Target, a HEAT repeat domain-containing protein from Actinomycetes: MSCVTFLNAAQRAALRESGEERLTPEEIRAQHPSPPATESKLRRLRALARNTDPSIRQSAALNQHCPVDVLELLARDSDPTVRQCVARQPLASQRLLRELAKDPVADVRGWVAANPAVTPELLADLAEDEDTTVRGVVRWARNWDADPATPPRTDRAAGPR
Starting binder, an 83-residue minibinder: MDEEEEEIDEEEIQFDITEEDLAMLRRLLEALMEGRFSRQDQYKFMFLADKLIDQAVRTHNPELFRMAQALLPIVEYYIFFRQ

Structure prediction before any mutation:
């Protein structure tokens, strides 16, 4: 049991709110640990990355311990759904995110904009993207970053009906 | 024994998805559907999905794998197309 149980409700609410807004990707990963990068796990990840089934290659790209060389390989995968998973990877390097922001497939570029590790500079570049969906993902990302109290679904003009 | 990827790495069992992880996934999906899903929630979602997929692959559980894979397009739909 964590020390949180010793706090009153207001204190617990404040910790949750503060934690969500201030946690680094590494701190979030520590709250939801997966198996460590043992030799057997790394061997498994490399084998998954070479599988003929793109859904299996996706699983390698999503692994929070995926080796950098595997992520770089999968970022150039022929299947855009695999590249999307690399773009979703919060642990992808900034260089890799900049590469994926130029991907010919809009969904890959959109996932770079949705990636919590994306820099404001790269997000600004994506705000000028030719694809309306990519620009929409940028608006979604900026709403939460600029004003976490305002939900992204305050679209007054379009109304989802 | 230690070289077999799937059944011998018993140390990985302690990282299996927990009830707390499942409760967090439910809260994240609720936030998504209610339009309150933040970029930090995307981090939490990605790490939990990783745990679920890793477990499914390690335990050779195709039902768990399909369930984990089905979560990915749901989040994409709400972020990309619910504008």
């Amino acid at each position: 049991m964590s020390c949180v149980t010793f706090l009153n409700a207001a204190q617990r609410a404040a910790l949750r709110e503060s934690g969500e807004e201030r946690l680094t990707p590494e701190e979030i990963r520590a709250q939801h640990p997966s198996p460590p990068a043992t030799e057997s796990k790394l061997r498994r990840l490399r084998a998954l990355a070479r599988n003929t089934d793109p859904s299996i290659r996706q699983s390698a790209a999503l692994n929070q311990h995926c080796p950098v060389d595997v992520l770089e390989l999968l970022a150039r995968d022929s299947d855009p759904t695999v590249r999307q998973c690399v773009a979703r990877q919060p642990l992808a390097s900034q260089r890799l995110l900049r590469e994926l922001a130029k991907d010919p497939v809009a969904d890959v570029r959109g996932w770079v904009a949705a990636n919590p590790a994306v820099t404001p500079e790269l997000l600004a570049d994506l705000a000028e993207d030719e694809d309306t969906t990519v620009r929409g993902v940028v608006r979604w990302a900026r709403n939460w970053d600029a004003d976490p109290a305002t939900p992204p679904r305050t679209d007054r003009a379009a109304g989802p009906r | 024994m230690d070289e077999e990827e799937e059944e011998i790495d018993e140390e990985e069992i302690q990282f299996d998805i927990t009830e707390e992880d499942l409760a967090m996934l439910r809260r994240l999906l609720e936030a998504l559907m209610e339009g309150r899903f933040s970029r930090q929630d995307q981090y939490k979602f990605m790490f939990l999905a990783d745990k679920l997929i890793d477990q499914a692959v390690r335990t050779h559980n195709p039902e768990l794998f399909r369930m984990a894979q089905a979560l990915l397009p749901i989040v994409e739909y709400y972020i990309f197309f619910r504008q």

The binder's third helix lies along the middle of the site, with helices 1, 2 and 4 and the loop before helix 3 adding contacts. The target offers a proline-rich loop (P33 to P36), hydrophobic and aromatic surface (I28, P90, W111, V137, W140), and charged residues such as R44 and D145. In the starting design, F15 packs against the proline loop, Y43 against P25, I28, P90 and P116, and F80 against W111 and V137, while D54 forms salt bridges with K41 and R44.

Nothing here was tested in the laboratory: the structures and all effects on binding are a model's predictions. Each candidate is compared with the reference, the best design so far, which at first is the starting design.

## D9->H/Q40->N

On helix 1, D9 only grazes the target's T38. On helix 3, the side chain of Q40 hydrogen-bonds to the backbone of the target's E20 and E21 and packs against I28. Is D9->H/Q40->N likely to strengthen binding?

No, it probably weakens it, and the reference stays. The model finds no dependable pose. Asparagine is shorter than glutamine and may not keep Q40's contacts, though the two changes are not separated.

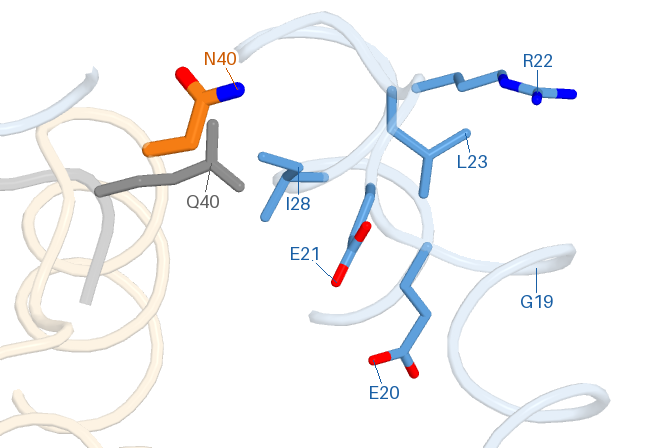
Close-up of Q40->N near the target's E20, E21 and I28, with the old side chain gray, the new one orange and the target's residues blue. Here and below, any dashes link polar atoms that lie close in one sampled model; the discussion ignores those that don't recur across predictions.

## Y43->R/I79->T

Y43, on helix 3, packs against the target's P25, I28, P90 and P116, and its side chain hydrogen-bonds to the backbone of A117. I79, on helix 4, packs against V137 and W140. If Y43->R/I79->T were the only difference from the reference, would predicted binding remain the same?

No, it would decrease, by a large margin, so the reference stays. No trustworthy pose emerges. Both changes put a more polar side chain against hydrophobic surface, which may be the problem.

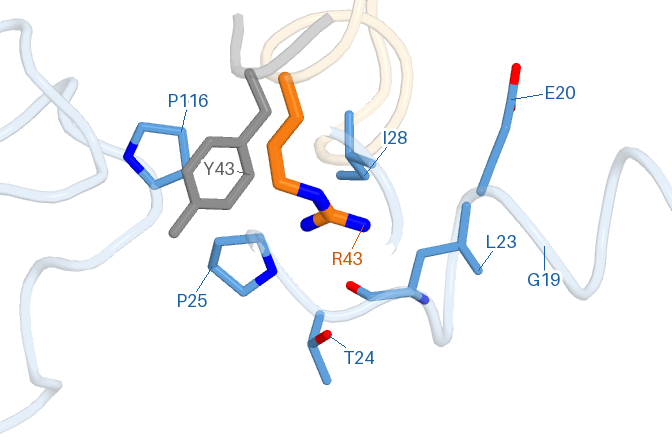
Close-up of Y43->R, laid onto the earlier design's pose, near the target's P25, I28 and P116.

## F15->W/Q83->L

F15, on helix 1, packs against the target's P33, S34, P35 and P36. Q83, at the end of the chain, lightly touches G136 and R139. Claim: the F15->W/Q83->L candidate and the reference are predicted to bind the target about equally. True or false?

False; the candidate is expected to bind far worse, and the reference stays. The model cannot place it reliably. Tryptophan is larger than phenylalanine and may fit poorly at the proline loop, but Q83->L could also contribute.

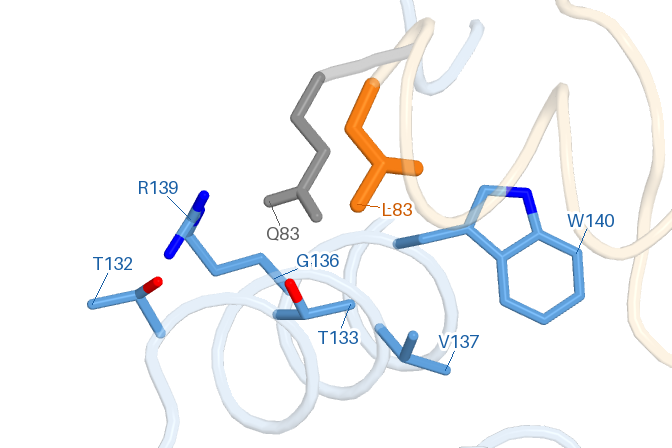
Close-up of Q83->L, laid onto the earlier design's pose, near the target's G136, V137 and R139.

## M24->T/L72->W/F80->Y

M24, on helix 2, brushes the target's H32. On helix 4, L72 packs against L62 and R88, and F80 against D107, G110, W111, T133 and V137. Is M24->T/L72->W/F80->Y likely to be harmful to binding?

Yes, likely harmful, and the reference stays. The predicted pose is too uncertain to read new contacts from, so the cause cannot be assigned to any one of the three.

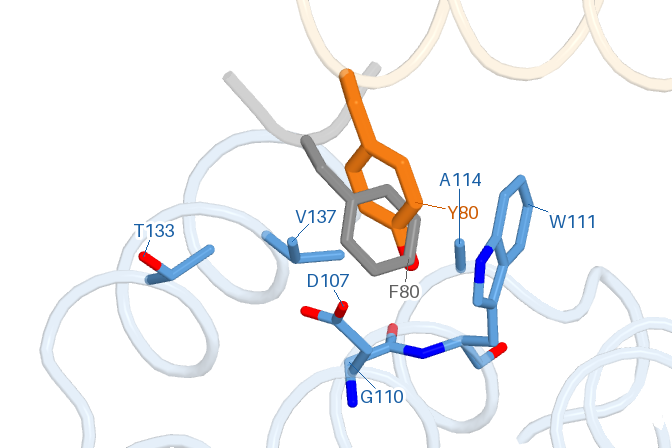
Close-up of F80->Y near the target's D107, G110, W111, T133 and V137.

## F15->Y/R36->W/L48->I

F15 packs against the target's P33, S34, P35 and P36. R36, in the loop before helix 3, hardly meets W144. L48, on helix 3, packs against H32. How is predicted binding affected by F15->Y/R36->W/L48->I?

Positively, and strongly: this candidate becomes the new reference. Y15 and I48 keep the contacts of the residues they replace. W36 now packs against the target's A9, R12 and R16, and its backbone hydrogen-bonds to R16. The pose shifts, and D50 loses a hydrogen bond to S34. The large aromatic W36 brings the clearest gain in contact, but the three changes came together, so none can claim the credit.

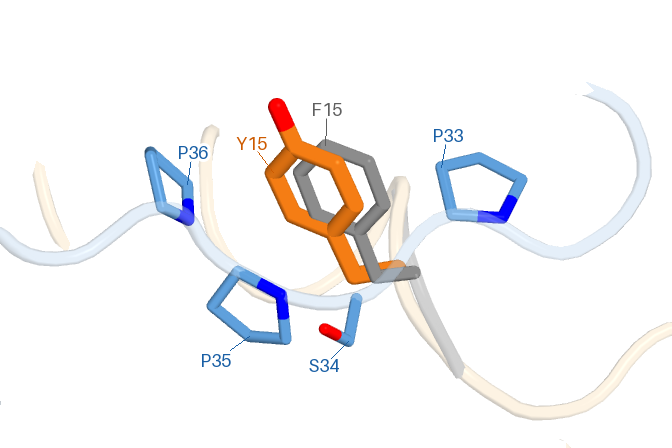
Close-up of F15->Y near the target's P33, S34, P35 and P36.

## Q42->Y

In the new reference, Q42, on helix 3, makes only light contact with the target's R88, W111, A114 and P116. Can you tell whether the Q42->Y candidate is predicted to be better, worse or the same as the reference for binding the target?

Worse, by a wide margin; the reference stays. Y42 packs against the target's W144, E12 gains P35 and V57 gains R44, while M46 loses R88 and R58 loses P35. That mixed exchange does not explain so large a drop.

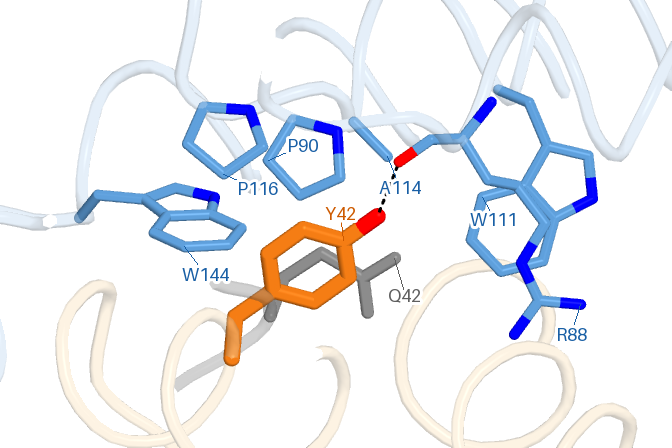
Close-up of Q42->Y near the target's R88, W111, A114, P116 and W144.

## E12->Q/E20->Q

E12, on helix 1, has no steady contact with the target in this reference, and E20, on helix 2, just reaches H32. Is E12->Q/E20->Q likely to strengthen binding?

No, it probably weakens it greatly, and the reference stays. Q12 packs against the target's P35, and Q20 lightly touches Q31 and H32. Elsewhere, W36 loses R12 and R16, and R39 loses P116. Each change removes a negative charge, which may matter beside a target surface rich in arginine.

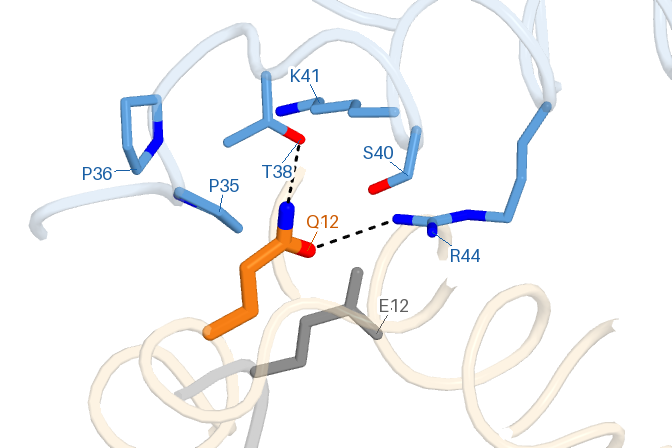
Close-up of E12->Q near the target's P35, K41 and R44.

## E3->P/S38->T

E3, on helix 1, has no steady contact with the target. S38, in the loop before helix 3, packs against W144. If E3->P/S38->T were the only difference from the reference, would predicted binding remain the same?

No, it would increase, and this candidate becomes the new reference. Yet P3 still has no steady contact, and T38 only skims the target's R16 and W144. E12 gains P35 while W36 loses R12. These contacts do not explain the gain.

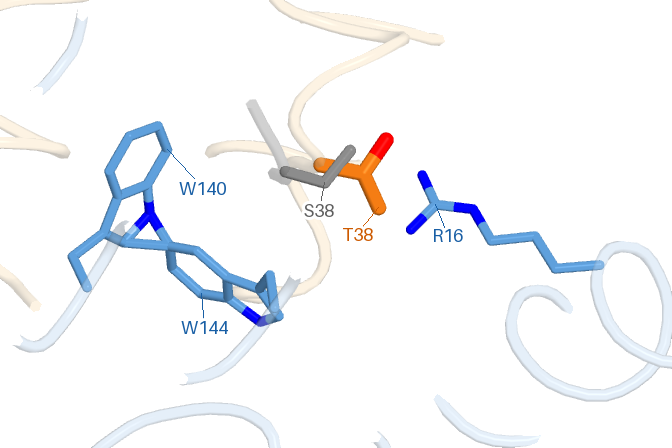
Close-up of S38->T near the target's R16, W140 and W144.

## Q42->Y, on the new reference

The same change returns in a new setting. Here the side chain of Q42 hydrogen-bonds to the backbone of the target's A114 and packs against P116. Claim: the Q42->Y candidate and the reference are predicted to bind the target about equally. True or false?

False; the candidate is expected to bind far worse, and the reference stays. Y42 only lightly touches the target's R88, W111, A114 and P116. W36 gains R12 and F80 gains D107, but R39 loses P116, Y43 loses P90 and M46 loses R88. M46 lost R88 with this change before, too, so the bulkier tyrosine may be disturbing its neighbours.

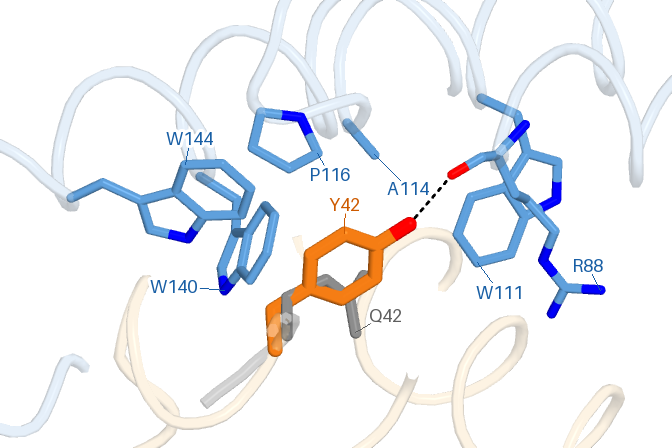
Close-up of Q42->Y near the target's R88, W111, A114, P116, W140 and W144.

## F47->Y/E76->D/F80->Y

F47, on helix 3, packs against the target's I28, R29, Q64 and L91. On helix 4, E76 packs against W111 despite sitting near the like-charged D107, and F80 packs against G110, W111, T133 and V137. Is F47->Y/E76->D/F80->Y likely to be harmful to binding?

Yes, likely very harmful, and the reference stays. The model settles on no clear pose. Two of the changes add a polar hydroxyl to a ring in largely hydrophobic surroundings, a possible cost that this combination cannot isolate.

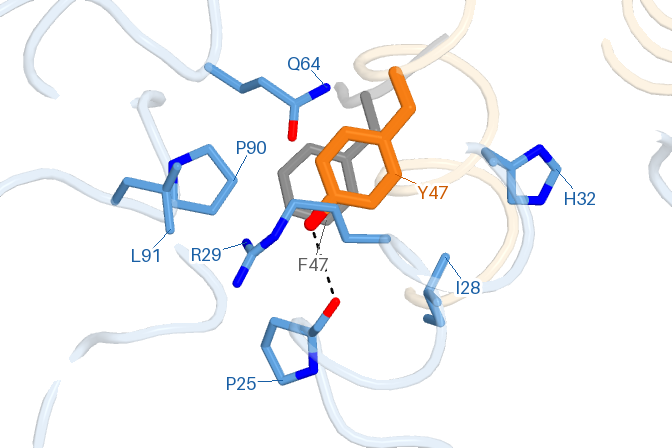
Close-up of F47->Y near the target's I28, R29, Q64, P90 and L91.

## M46->H/K51->M

Both residues are on helix 3. M46 packs against the target's R88 and P90. K51 packs against H32 and P33, and its side chain hydrogen-bonds to the backbone of P33. How is predicted binding affected by M46->H/K51->M?

Negatively, and severely; the reference stays. H46 gains a side-chain hydrogen bond to the backbone of the target's L62 and packs against L62, Q89 and P90, while M51 keeps only H32. Q40 and F47 gain contacts, but E12 loses P35 and its salt bridge with R44, and M24 loses H32. Methionine cannot replace lysine's charge or hydrogen bond, which may be part of the cost.

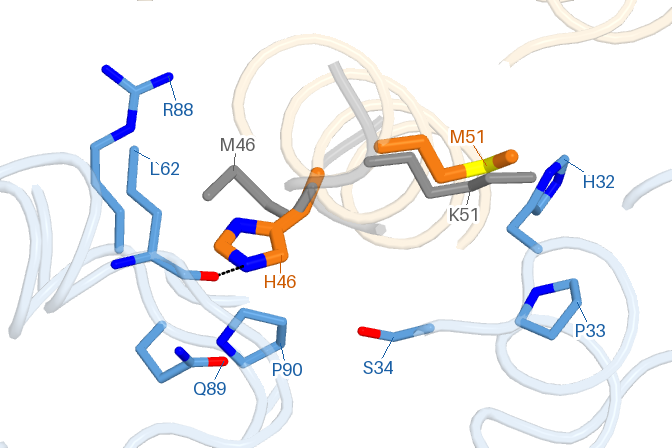
Close-up of M46->H/K51->M near the target's H32, P33, L62, R88, Q89 and P90.

## E34->W/Y43->L/D54->I

E34, on helix 2, lightly touches the target's A9 and R12. On helix 3, Y43 packs against P25, I28, P90 and P116, while D54 packs against P35, forms salt bridges with K41 and R44, and hydrogen-bonds to N63. Can you tell whether the E34->W/Y43->L/D54->I candidate is predicted to be better, worse or the same as the reference for binding the target?

Worse, by a large margin, so the reference stays. No pose can be relied on. Isoleucine has no charge with which to keep D54's salt bridges, a likely loss, though the other two changes may also count.

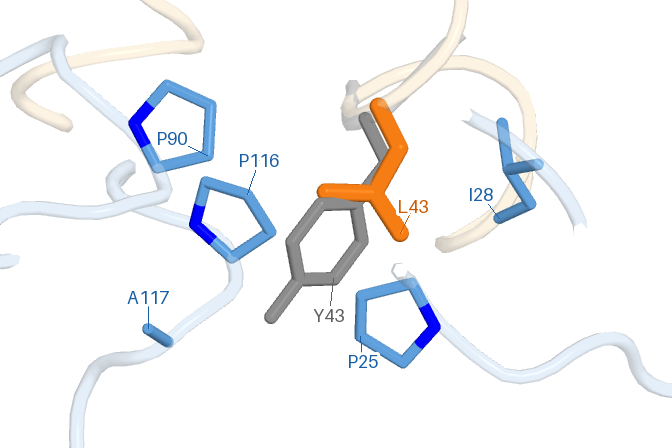
Close-up of Y43->L, laid onto the earlier design's pose, near the target's P25, I28, P90, P116 and A117.

## Y15->I

Y15, on helix 1, packs against the target's P33, S34, P35 and P36. Is Y15->I likely to strengthen binding?

No, it probably weakens it greatly, and the reference stays. The model no longer gives a convincing pose. This change stands alone, so the predicted loss belongs to it. Isoleucine is smaller and lacks the aromatic ring that packs against the prolines.

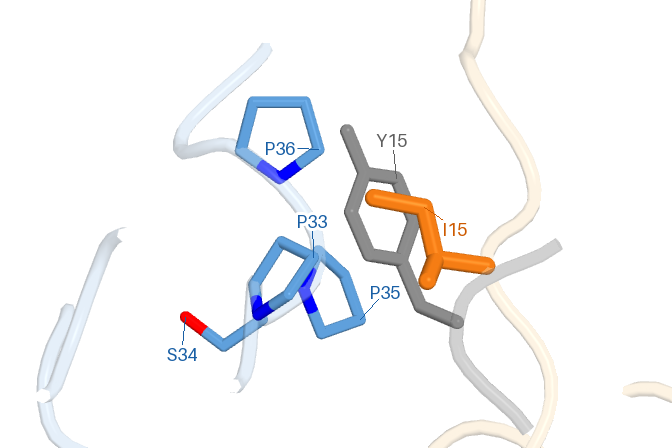
Close-up of Y15->I near the target's P33, S34, P35 and P36.

## E7->Q/D21->T/M24->Y

E7, on helix 1, has no steady contact with the target. On helix 2, D21 hydrogen-bonds to H32 and M24 packs against the same residue. If E7->Q/D21->T/M24->Y were the only difference from the reference, would predicted binding remain the same?

No, it would decrease sharply, and the reference stays. The pose is left unresolved. Two changes alter the surroundings of the target's H32 at once, which may be costly, but their effects cannot be told apart.

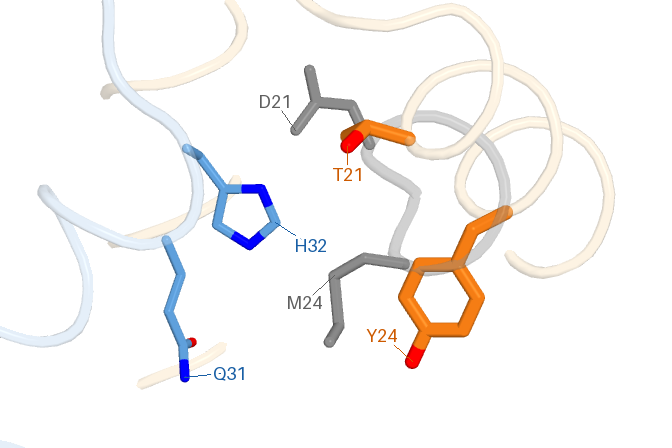
Close-up of M24->Y and D21->T, laid onto the earlier design's pose, near the target's Q31 and H32.

## V75->Q

V75, on helix 4, makes slight contact with the target's R88 and W111. Claim: the V75->Q candidate and the reference are predicted to bind the target about equally. True or false?

False; the candidate is expected to bind better, and it becomes the new reference. Q75 hydrogen-bonds to the target's R88 and packs against W111, while W36 gains R12 and F47 gains P90. A polar side chain able to hydrogen-bond probably suits a place beside an arginine better than valine does.

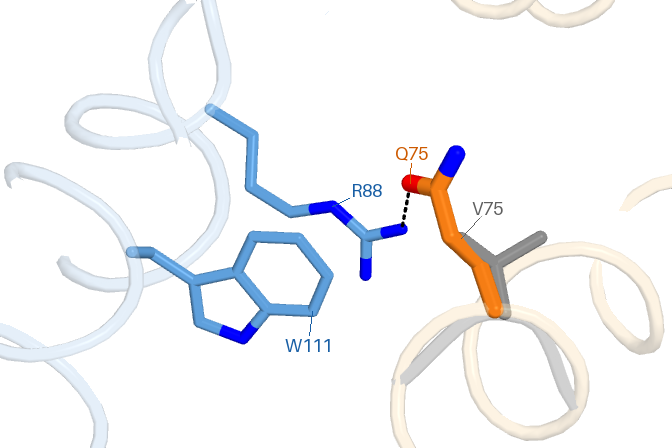
Close-up of V75->Q near the target's R88 and W111.

## What this target wants

The last reference is the best design overall, predicted to bind far better than the start. It carries E3->P, F15->Y, R36->W, S38->T, L48->I and V75->Q.

Final binder: MDPEEEEIDEEEIQYDITEEDLAMLRRLLEALMEGWFTRQDQYKFMFIADKLIDQAVRTHNPELFRMAQALLPIQEYYIFFRQ

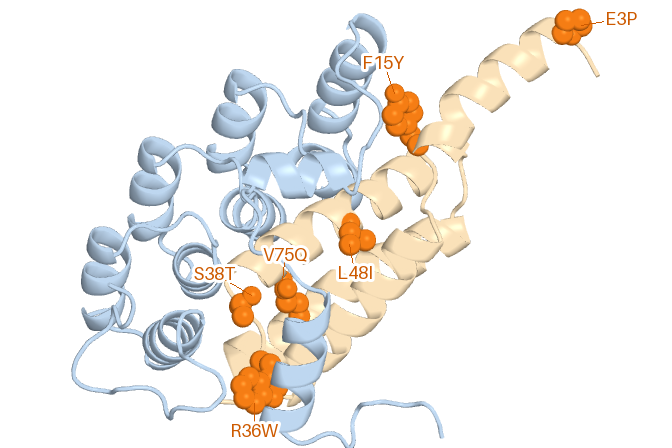
The whole final complex, with the target pale blue, the binder pale orange, and the side chains that differ from the start as orange spheres.

The predictions favor an aromatic residue at 15 against the target's proline loop. Tyrosine serves there and isoleucine alone does not; tryptophan also fared badly, but alongside another change. At 43, tyrosine covers P25, I28, P90 and P116, and both candidates that replaced it, always with other changes, did far worse. F47 and F80 fill hydrophobic surface, and the candidates that gave them a hydroxyl lost ground, again in combination.

Around these, the predictions favor polar groups with a partner: glutamine at 75 for R88, D54 for R44, K51 for the backbone of P33, and D21 for H32. Only the glutamine at 75 was tested alone. Tryptophan at 36, packing against A9, R12 and R16, belongs to the most improved combination.

What to avoid is clearest at 42, where tyrosine was predicted to be far worse in two references. The predictions also advise caution in removing negative charge near the target's arginines, or in placing polar side chains against its hydrophobic patches.